# Nanobody variants against divalent-cation tolerance protein CutA

Target, bacterial CutA: MTDFRVCLVTLPDREIARKIAENIVSSKLCACANLIPGLESIYTWQGKVETNSEILMVIKTQQACVAALDARIRELHPYSVYEFVVLPVLYGNSDYLKWIKESTS

Starting nanobody, numbered sequentially along its chain: EVQLVESGGGLVQPGRSLTLSCAASGFTISGWLLTWYRQAPGKQRELVAFIVGGGASYADSVKGRFTISRDNAKNSIYLQMNSLRPEDTALYYCAATDRTTDNPHSYKEYWGQGTQVTVSS

The predicted pose of the binder on its target:
């Protein structure tokens, strides 16, 4: 397991998602944030199955940035309860991982 | 009933300033996501600025010129527009998103009817 992380965030709107992505990248809290439209979220809310359209943000960063990244997402996210889920990177291309480290330092 | 009513639009010369106001009723704006959008004729609606929790964010085209703010006591949202340019000409909409629910996958969004800003000599 490496010291690198992939973070998943769901967001309701592409324009808001883009501004958040720009903020976290320019602040060196992550190396990259991919914005993937066309997300259909199916979930239970108050006893009822609901469907909504959202944007998935896939963030590449290092473990040392995760706490600060989470805090920044909390400040900017339009939901008060927001999805921020962190996955370990077991293996990555060494040049790519080096780039992540350089972009978050 | 949730309502948002914009005001303060008008015809102004380039380089001048305007303040747009958005009066909210039927809810308290505290804790909500508050957004200004604009739409020029024949173009897609674009985000201008939003304010939520601890911060404000701006479209690149308006950074340094526009400031979004709120006054919880007056239950109102403002957009201070400085150094106006002809390309800022648009119908400006106030929008509010209910963040008081714990739903992590949805929000309810309300829109005003818009106020026209025209920047020309």
């Amino acid at each position: 397991m490496t010291d690198f992380r992939v973070c998943l965030v769901t967001l309701p709107d592409r324009e808001i998602a883009r501004k958040i992505a720009e903020n976290i990248v320019s602040s060196k809290l992550c190396a990259c944030a991919n914005l993937i439209p066309g997300l259909e979220s199916i979930y239970t809310w108050q006893g009822k199955v609901e469907t909504n359209s959202e944007i998935l943000m896939v963030i590449k960063t290092q473990q040392a940035c995760v706490a600060a990244l989470d805090a920044r997402i909390r400040e900017l996210h339009p939901y008060s309860v927001y999805e921020f889920v962190v996955l370990p990177v077991l293996y990555g291309n060494s040049d790519y991982l080096k780039w992540i480290k350089e972009s978050t330092s | 009933e949730v309502q948002l009513v914009e005001s303060g639009g008008g015809l102004v010369q380039p380089g001048r300033s305007l303040t747009l106001s958005c009066a909210a009723s039927g809810f308290t704006i505290s804790g909500w996501l508050l957004t200004w959008y604009r739409q020029a004729p024949g173009k897609q609606r674009e985000l201008v600025a939003f304010i939520v929790g601890g911060g404000a964010s701006y479209a690149d085209s308006v950074k340094g010129r526009f400031t979004i703010s709120r006054d919880n006591a007056k239950n109102s949202i403002y957009l201070q527009m400085n150094s106006l340019r002809p390309e800022d000409t648009a119908l400006y909409y106030c929008a509010a998103t209910d963040r008081t629910t714990d739903n992590p996958h949805s929000y309810k969004e309300y829109w005003g009817q818009g106020t026209q800003v025209t920047v020309s000599s």

All structures and binding outcomes here were computed, not measured.

## Step 1: H105M

Replacing His105 in the binder's CDR3 with methionine was predicted to impair binding. The histidine had rested against target Tyr43 and Glu54, hydrogen bonding to Glu54 and making a backbone hydrogen bond with Asn52. Methionine lacks the polar ring that probably suited this site, but the variant could not be placed reliably, so its contacts were unknown. The starting design remained the template, the best design so far and the basis for the next change.

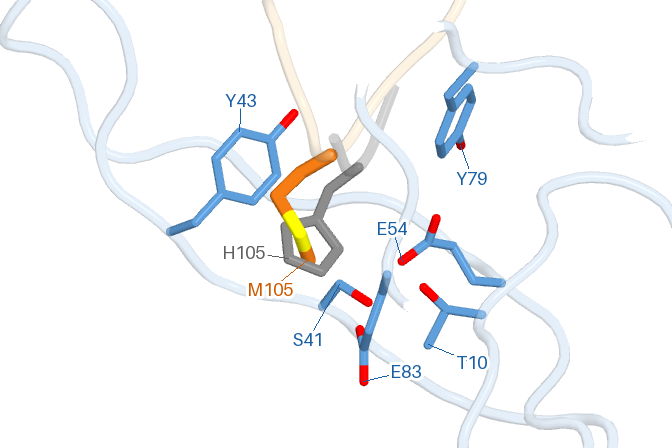
H105M near target Tyr43 and Glu54, with the old side chain in gray, the new one in orange and target residues in blue. In every panel, a dashed line is a polar contact in that particular model; the discussion ignores those that don't recur across predictions.

## Step 2: P104L

With leucine in place of CDR3 Pro104, the nanobody was predicted to bind worse. Proline had lain against target Trp45 and Val81, whereas the leucine variant gave no dependable binding geometry. Both residues are nonpolar, so hydrophobicity alone seemed insufficient. Leucine's longer reach or greater flexibility may have fitted poorly.

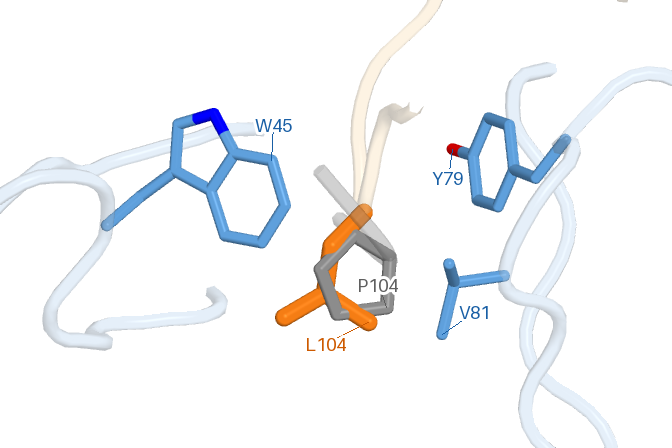
P104L beside target Trp45, Tyr79 and Val81.

## Step 3: R99E and S106L

Together, the CDR3 changes R99E and S106L were predicted to be damaging. Binder Arg99 had leaned on target Pro78 and hydrogen bonded to the backbone of Pro78 and Tyr79, while binder Ser106 only grazed the target. Glutamate cannot donate hydrogen bonds to backbone carbonyls as arginine can, which offered a plausible explanation. The modelled complex was uncertain, however, and neither change was tested alone.

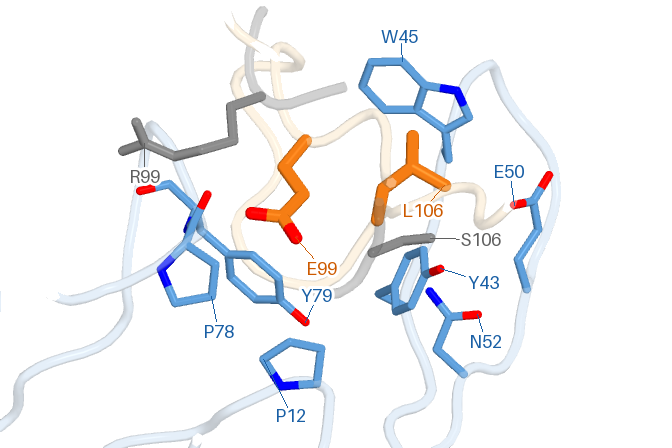
R99E and S106L with target Tyr43, Asn52, Pro78 and Tyr79.

## Step 4: G55N

Changing CDR2 Gly55 to asparagine was predicted to improve binding. Glycine had made no consistent contact, but Asn55 hydrogen bonded to Glu75 and touched Leu76, both in a target helix. Its short amide side chain apparently supplied a donor within reach of the carboxylate. An unfavorable approach between binder Lys63 and target Lys19 also disappeared. G55N entered the template.

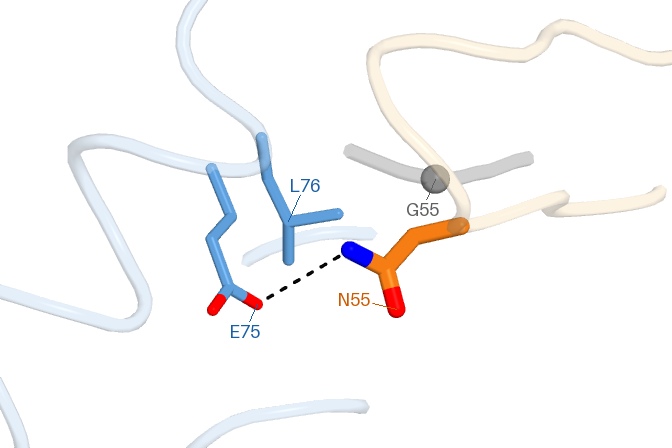
G55N next to target Glu75 and Leu76.

## Step 5: Y107F

The CDR3 change Y107F left the nanobody less likely to bind, by the model. Binder Tyr107 had nestled against target Pro12, Pro78 and Tyr79, and no trustworthy placement emerged with phenylalanine. Only the hydroxyl had been removed, yet no hydrogen bond to the target had been assigned to it, so the contacts did not explain the result. Tyrosine stayed.

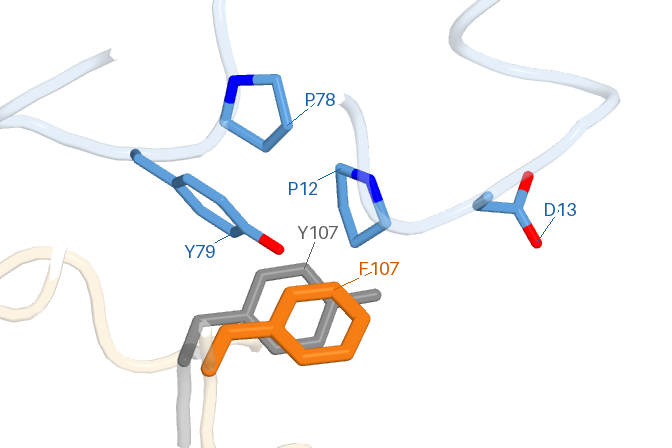
Y107F among target Pro12, Asp13, Pro78 and Tyr79.

## Step 6: S57F

With phenylalanine in place of CDR2 Ser57, the nanobody was predicted to bind far better. Serine had scarcely reached target Lys19, whereas the ring lay against Lys19, Asn23 and Leu76, spanning two target helices. It probably buried nonpolar surface on the leucine and the lysine's hydrocarbon stem. A backbone hydrogen bond between binder Leu47 and target Glu15 also reappeared. The template now carried G55N and S57F.

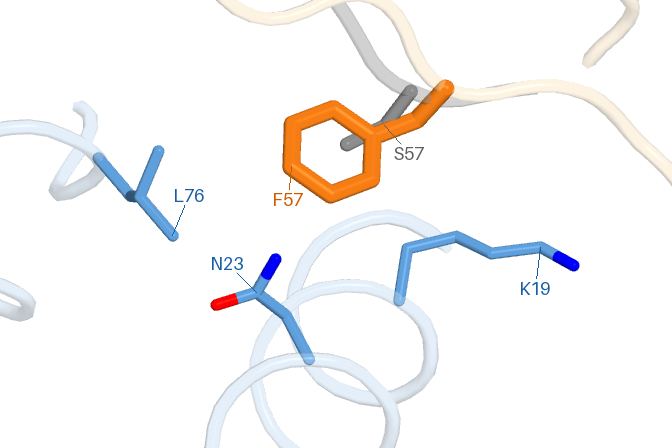
S57F with target Lys19, Asn23 and Leu76.

## Step 7: Y58N and R99G

Combining Y58N in CDR2 with R99G in CDR3 was predicted to impair binding severely. Binder position 58 kept its backbone hydrogen bond with target Lys19. In this template, binder Arg99 had touched target Pro78 and bonded to the backbone of Arg74 and His77, but glycine offered only backbone bonding with target Ser80. Binder Pro104 also lost contact with target Trp45. Removing the arginine looked the likelier cause, although the pairing left that unproven.

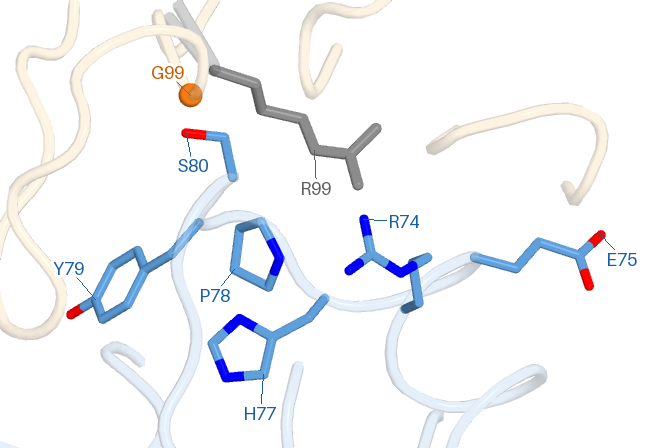
R99G near target Arg74, His77, Pro78 and Ser80.

## Step 8: E109Y

Exchanging CDR3 Glu109 for tyrosine was predicted to be highly damaging. Glutamate had no regular partner on the target, and tyrosine merely brushed target Asp13 and Ile16. Elsewhere in the loop, binder Pro104 parted from target Trp45, and binder Tyr107 from target Pro78. This suggested that a residue outside the interface could matter by shaping the loop that formed it.

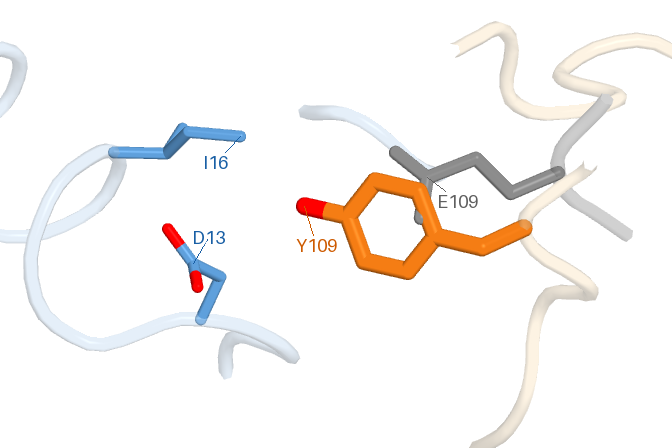
E109Y alongside target Asp13 and Ile16.

## Step 9: L33M and H105F

The variant carrying L33M in CDR1 and H105F in CDR3 was predicted to bind worse. Binder Leu33 had touched target Ile16 and Pro78, while methionine reached only Pro78. Binder Phe105 stayed against target Tyr43 and added contact with Ser41 and a backbone hydrogen bond with Tyr79, but no longer engaged Glu54. An aromatic ring without a hydrogen bond donor may have been inadequate, though L33M could also have contributed.

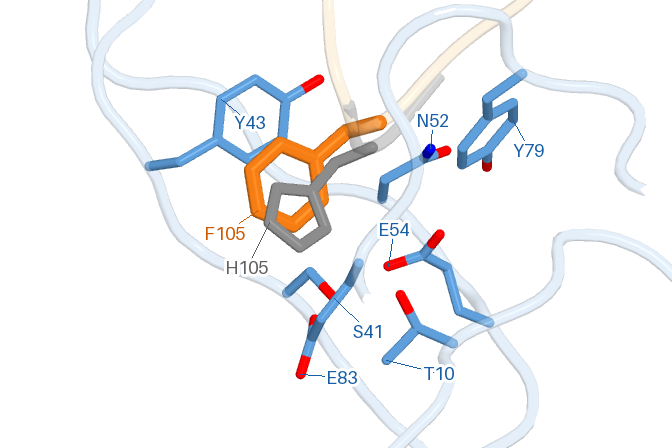
H105F amid target Ser41, Tyr43, Asn52, Glu54 and Tyr79.

## Step 10: F57G

By the model, changing CDR2 Phe57 to glycine made the nanobody far less likely to bind. The ring had covered target Lys19, Asn23 and Leu76, and without it the binder had no well-defined position. Glycine both removes a side chain and frees the backbone. Read alongside the serine comparison in step 6, the result pointed mainly to lost packing.

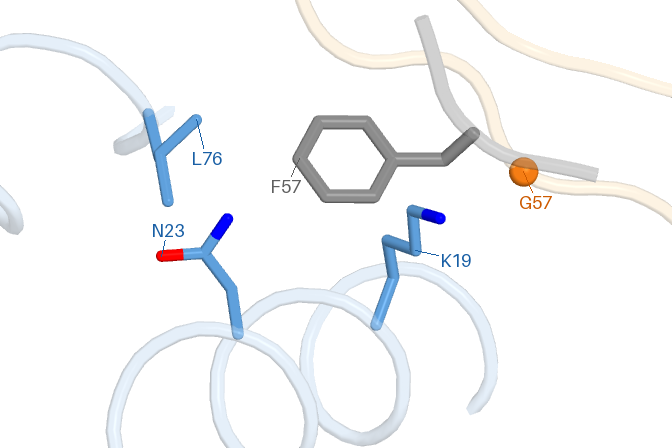
F57G beside target Lys19, Asn23 and Leu76.

## Step 11: F50Y

Tyrosine in place of CDR2 Phe50 was predicted to impair binding greatly. Either ring contacted target Ile16 and Lys19, so the differences lay nearby: binder Asn55 lost its hydrogen bond to target Glu75, and binder Phe57 drew away from target Lys19 and Asn23. Accommodating the extra hydroxyl may have displaced CDR2 from the helices. The template kept Phe50.

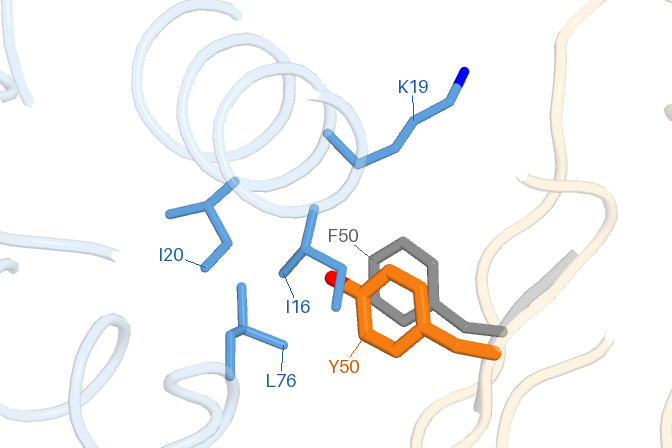
F50Y with target Ile16, Lys19, Ile20 and Leu76.

## Step 12: H105K

Substituting lysine for CDR3 His105 was predicted to be damaging. Lysine lay along target Tyr43 and Tyr79 and formed salt bridges with Glu54 and Glu83, while binder Arg99 gained a bond to the backbone of target Glu75. However, the backbone hydrogen bond with target Asn52 vanished, as did the contact between binder Asp102 and target Trp45. The new charge pairs perhaps failed to repay the cost of stripping water from a flexible, charged side chain.

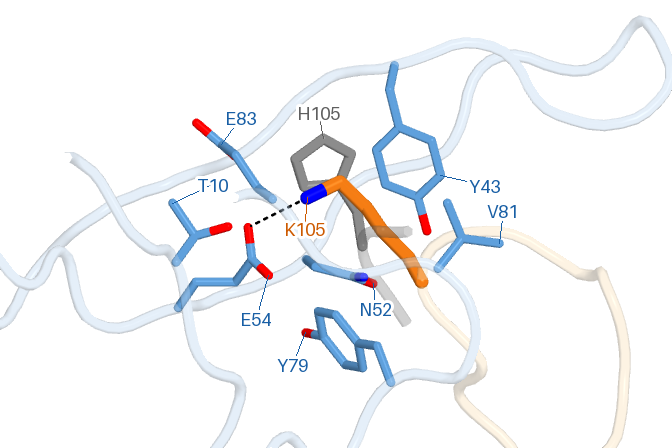
H105K among target Tyr43, Asn52, Glu54, Tyr79 and Glu83.

## Step 13: F57Q and P104Q

With glutamine replacing both CDR2 Phe57 and CDR3 Pro104, the nanobody was predicted to bind much worse. Binder Gln57 retained only target Leu76, and binder Gln104 kept target Val81 but lost Trp45. The hydrogen bond from binder Asn55 to target Glu75 also broke. Flexible polar side chains seemed poor substitutes at these packing sites, although their separate costs could not be assigned.

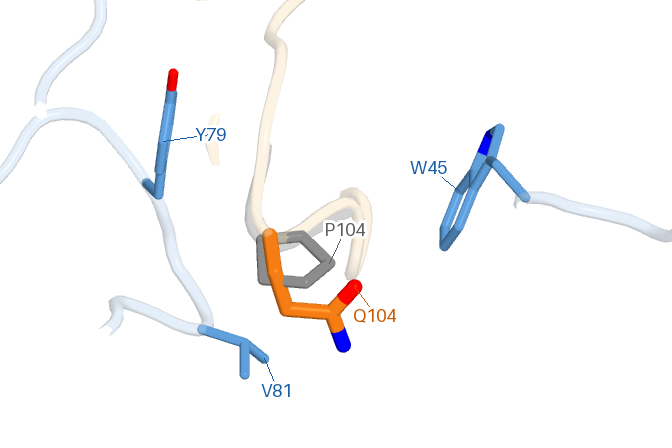
P104Q near target Trp45, Tyr79 and Val81.

## Step 14: T97I and P104V

Together, the CDR3 changes T97I and P104V were predicted to be advantageous. Binder Ile97 settled against target Pro78, which threonine had hardly reached. Binder Val104 preserved proline's contacts with target Trp45 and Val81 and added Tyr43. Both branched, nonpolar side chains plausibly fitted the nearby rings more closely, but neither could be credited alone.

The surrounding contacts shifted too. Binder Asn103 traded its contact with target Trp45 for backbone hydrogen bonds with Ser80 and Val81. Binder Arg99 gained a bond to the backbone of target Glu75 and lost the one with Ser80, while binder Leu33 left target Ile16. Both changes joined G55N and S57F in the template.

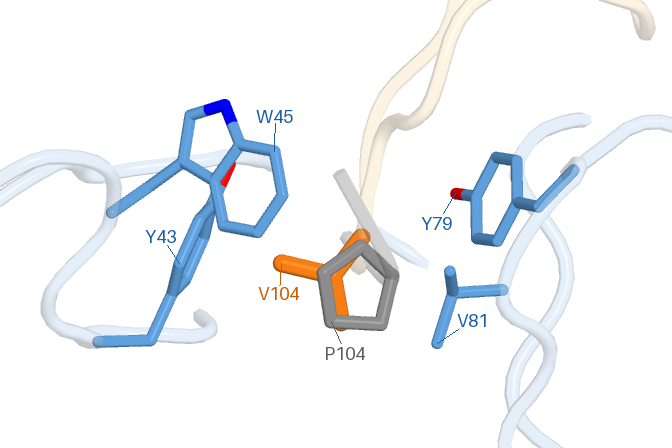
P104V with target Tyr43, Trp45, Tyr79 and Val81.

## Step 15: N103Y

Changing CDR3 Asn103 to tyrosine was predicted to be tolerated, with binding about unchanged. The main-chain hydrogen bond with target Val81 survived, and the new ring met Trp45, but the bond with Ser80 was lost. Binder Asp102 also left target Trp45, and binder Val104 left target Tyr43. Gains and losses appeared to cancel, and the template kept Asn103.

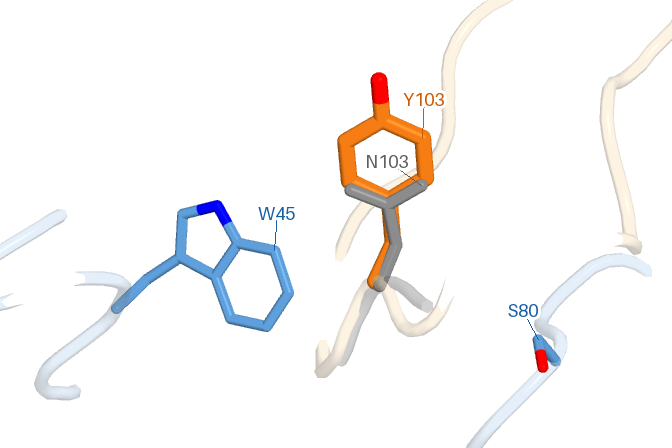
N103Y next to target Trp45 and Ser80.

## Step 16: F57W

Tryptophan in place of CDR2 Phe57 made the nanobody much less likely to bind, by the model. The larger ring still touched target Lys19 and Leu76 but missed Asn23, and binder Asp60, in the framework, lost its salt bridge with target Lys19. Since serine and glycine had also fared worse than phenylalanine, the site seemed to reward a particular size and shape of side chain.

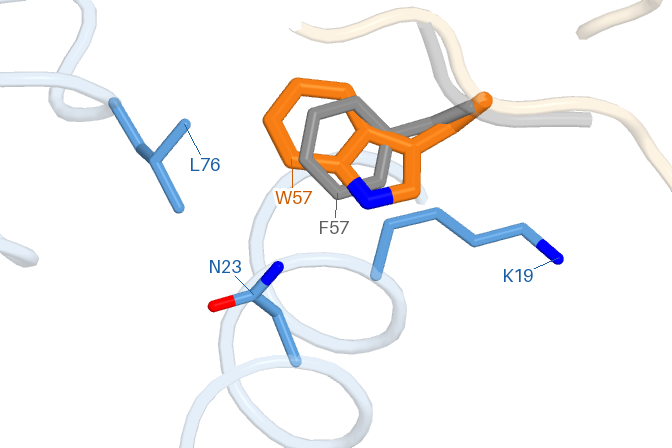
F57W alongside target Lys19, Asn23 and Leu76.

## Step 17: N55R and H105T

Pairing N55R in CDR2 with H105T in CDR3 was predicted to be strongly damaging. Binder Arg55 replaced asparagine's hydrogen bond to target Glu75 with a salt bridge, but also brought its positive charge close to target Arg72. Binder Thr105 still engaged target Tyr43 and Asn52 but lost histidine's contacts with Thr10 and Glu54. Binder Val104 and Tyr107 separated from target Tyr43 and Pro78, respectively. Charge repulsion, a looser CDR3 fit or both could have been responsible.

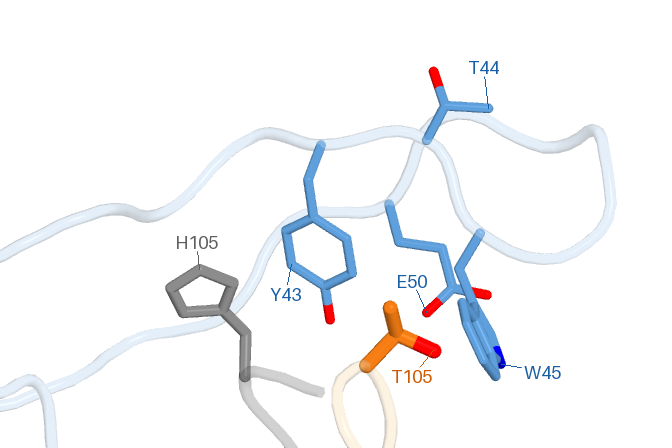
H105T near target Tyr43, Thr44, Trp45 and Glu50, with the old binder superimposed on the new pose.

## Step 18: G53H

With histidine replacing CDR2 Gly53, the nanobody was predicted to bind about as well as the template. Glycine had only skimmed target Glu75, whereas histidine rested against it without forming a hydrogen bond or salt bridge. There was apparently room for a side chain, but little benefit from this one. The change was not carried forward.

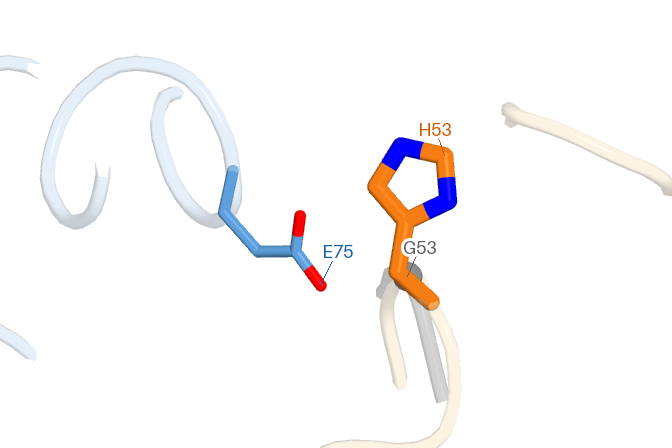
G53H beside target Glu75.

## The resulting design

The best design overall was the template from step 14, carrying G55N, S57F, T97I and P104V. It was predicted to bind far better than the starting nanobody, and its interface was modelled with confidence.

Final nanobody: EVQLVESGGGLVQPGRSLTLSCAASGFTISGWLLTWYRQAPGKQRELVAFIVGGNAFYADSVKGRFTISRDNAKNSIYLQMNSLRPEDTALYYCAAIDRTTDNVHSYKEYWGQGTQVTVSS

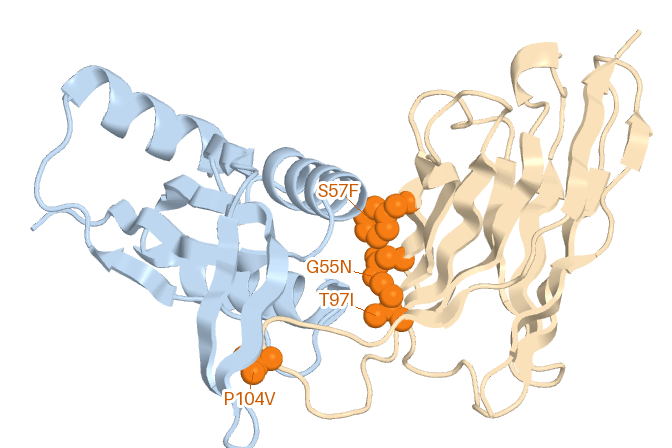
The whole final complex, with CutA in pale blue, the nanobody in pale orange and the side chains introduced by G55N, S57F, T97I and P104V as orange spheres.

## What CutA wanted from a binder

Against the target's helices, the predictions favored closely fitting CDR2 side chains. Binder Phe50 covered target Ile16 and Lys19, and binder Phe57 spanned target Lys19, Asn23 and Leu76. Beside them, binder Asn55 supplied a short, neutral hydrogen bond donor for target Glu75.

In CDR3, the predictions favored the branched, nonpolar pair Ile97 and Val104, the first against target Pro78 and the second against target Tyr43, Trp45 and Val81. They also supported keeping binder Arg99 to bond with the target backbone around Arg74 to His77, and binder Tyr107 against target Pro12, Pro78 and Tyr79. At binder position 105 they preferred histidine, whose ring combined packing against target Tyr43 with a hydrogen bond to Glu54.

The single binder changes to avoid, by the model, were a tiny residue or tryptophan at 57, leucine at 104, methionine or lysine at 105, and tyrosine at 109. Even adding a hydroxyl to Phe50 or removing it from Tyr107 was predicted to impair binding. Variants with new salt bridges at binder position 55 or 105 fared worse as well, suggesting that fit and preserved neighboring contacts mattered more on this surface than added charge.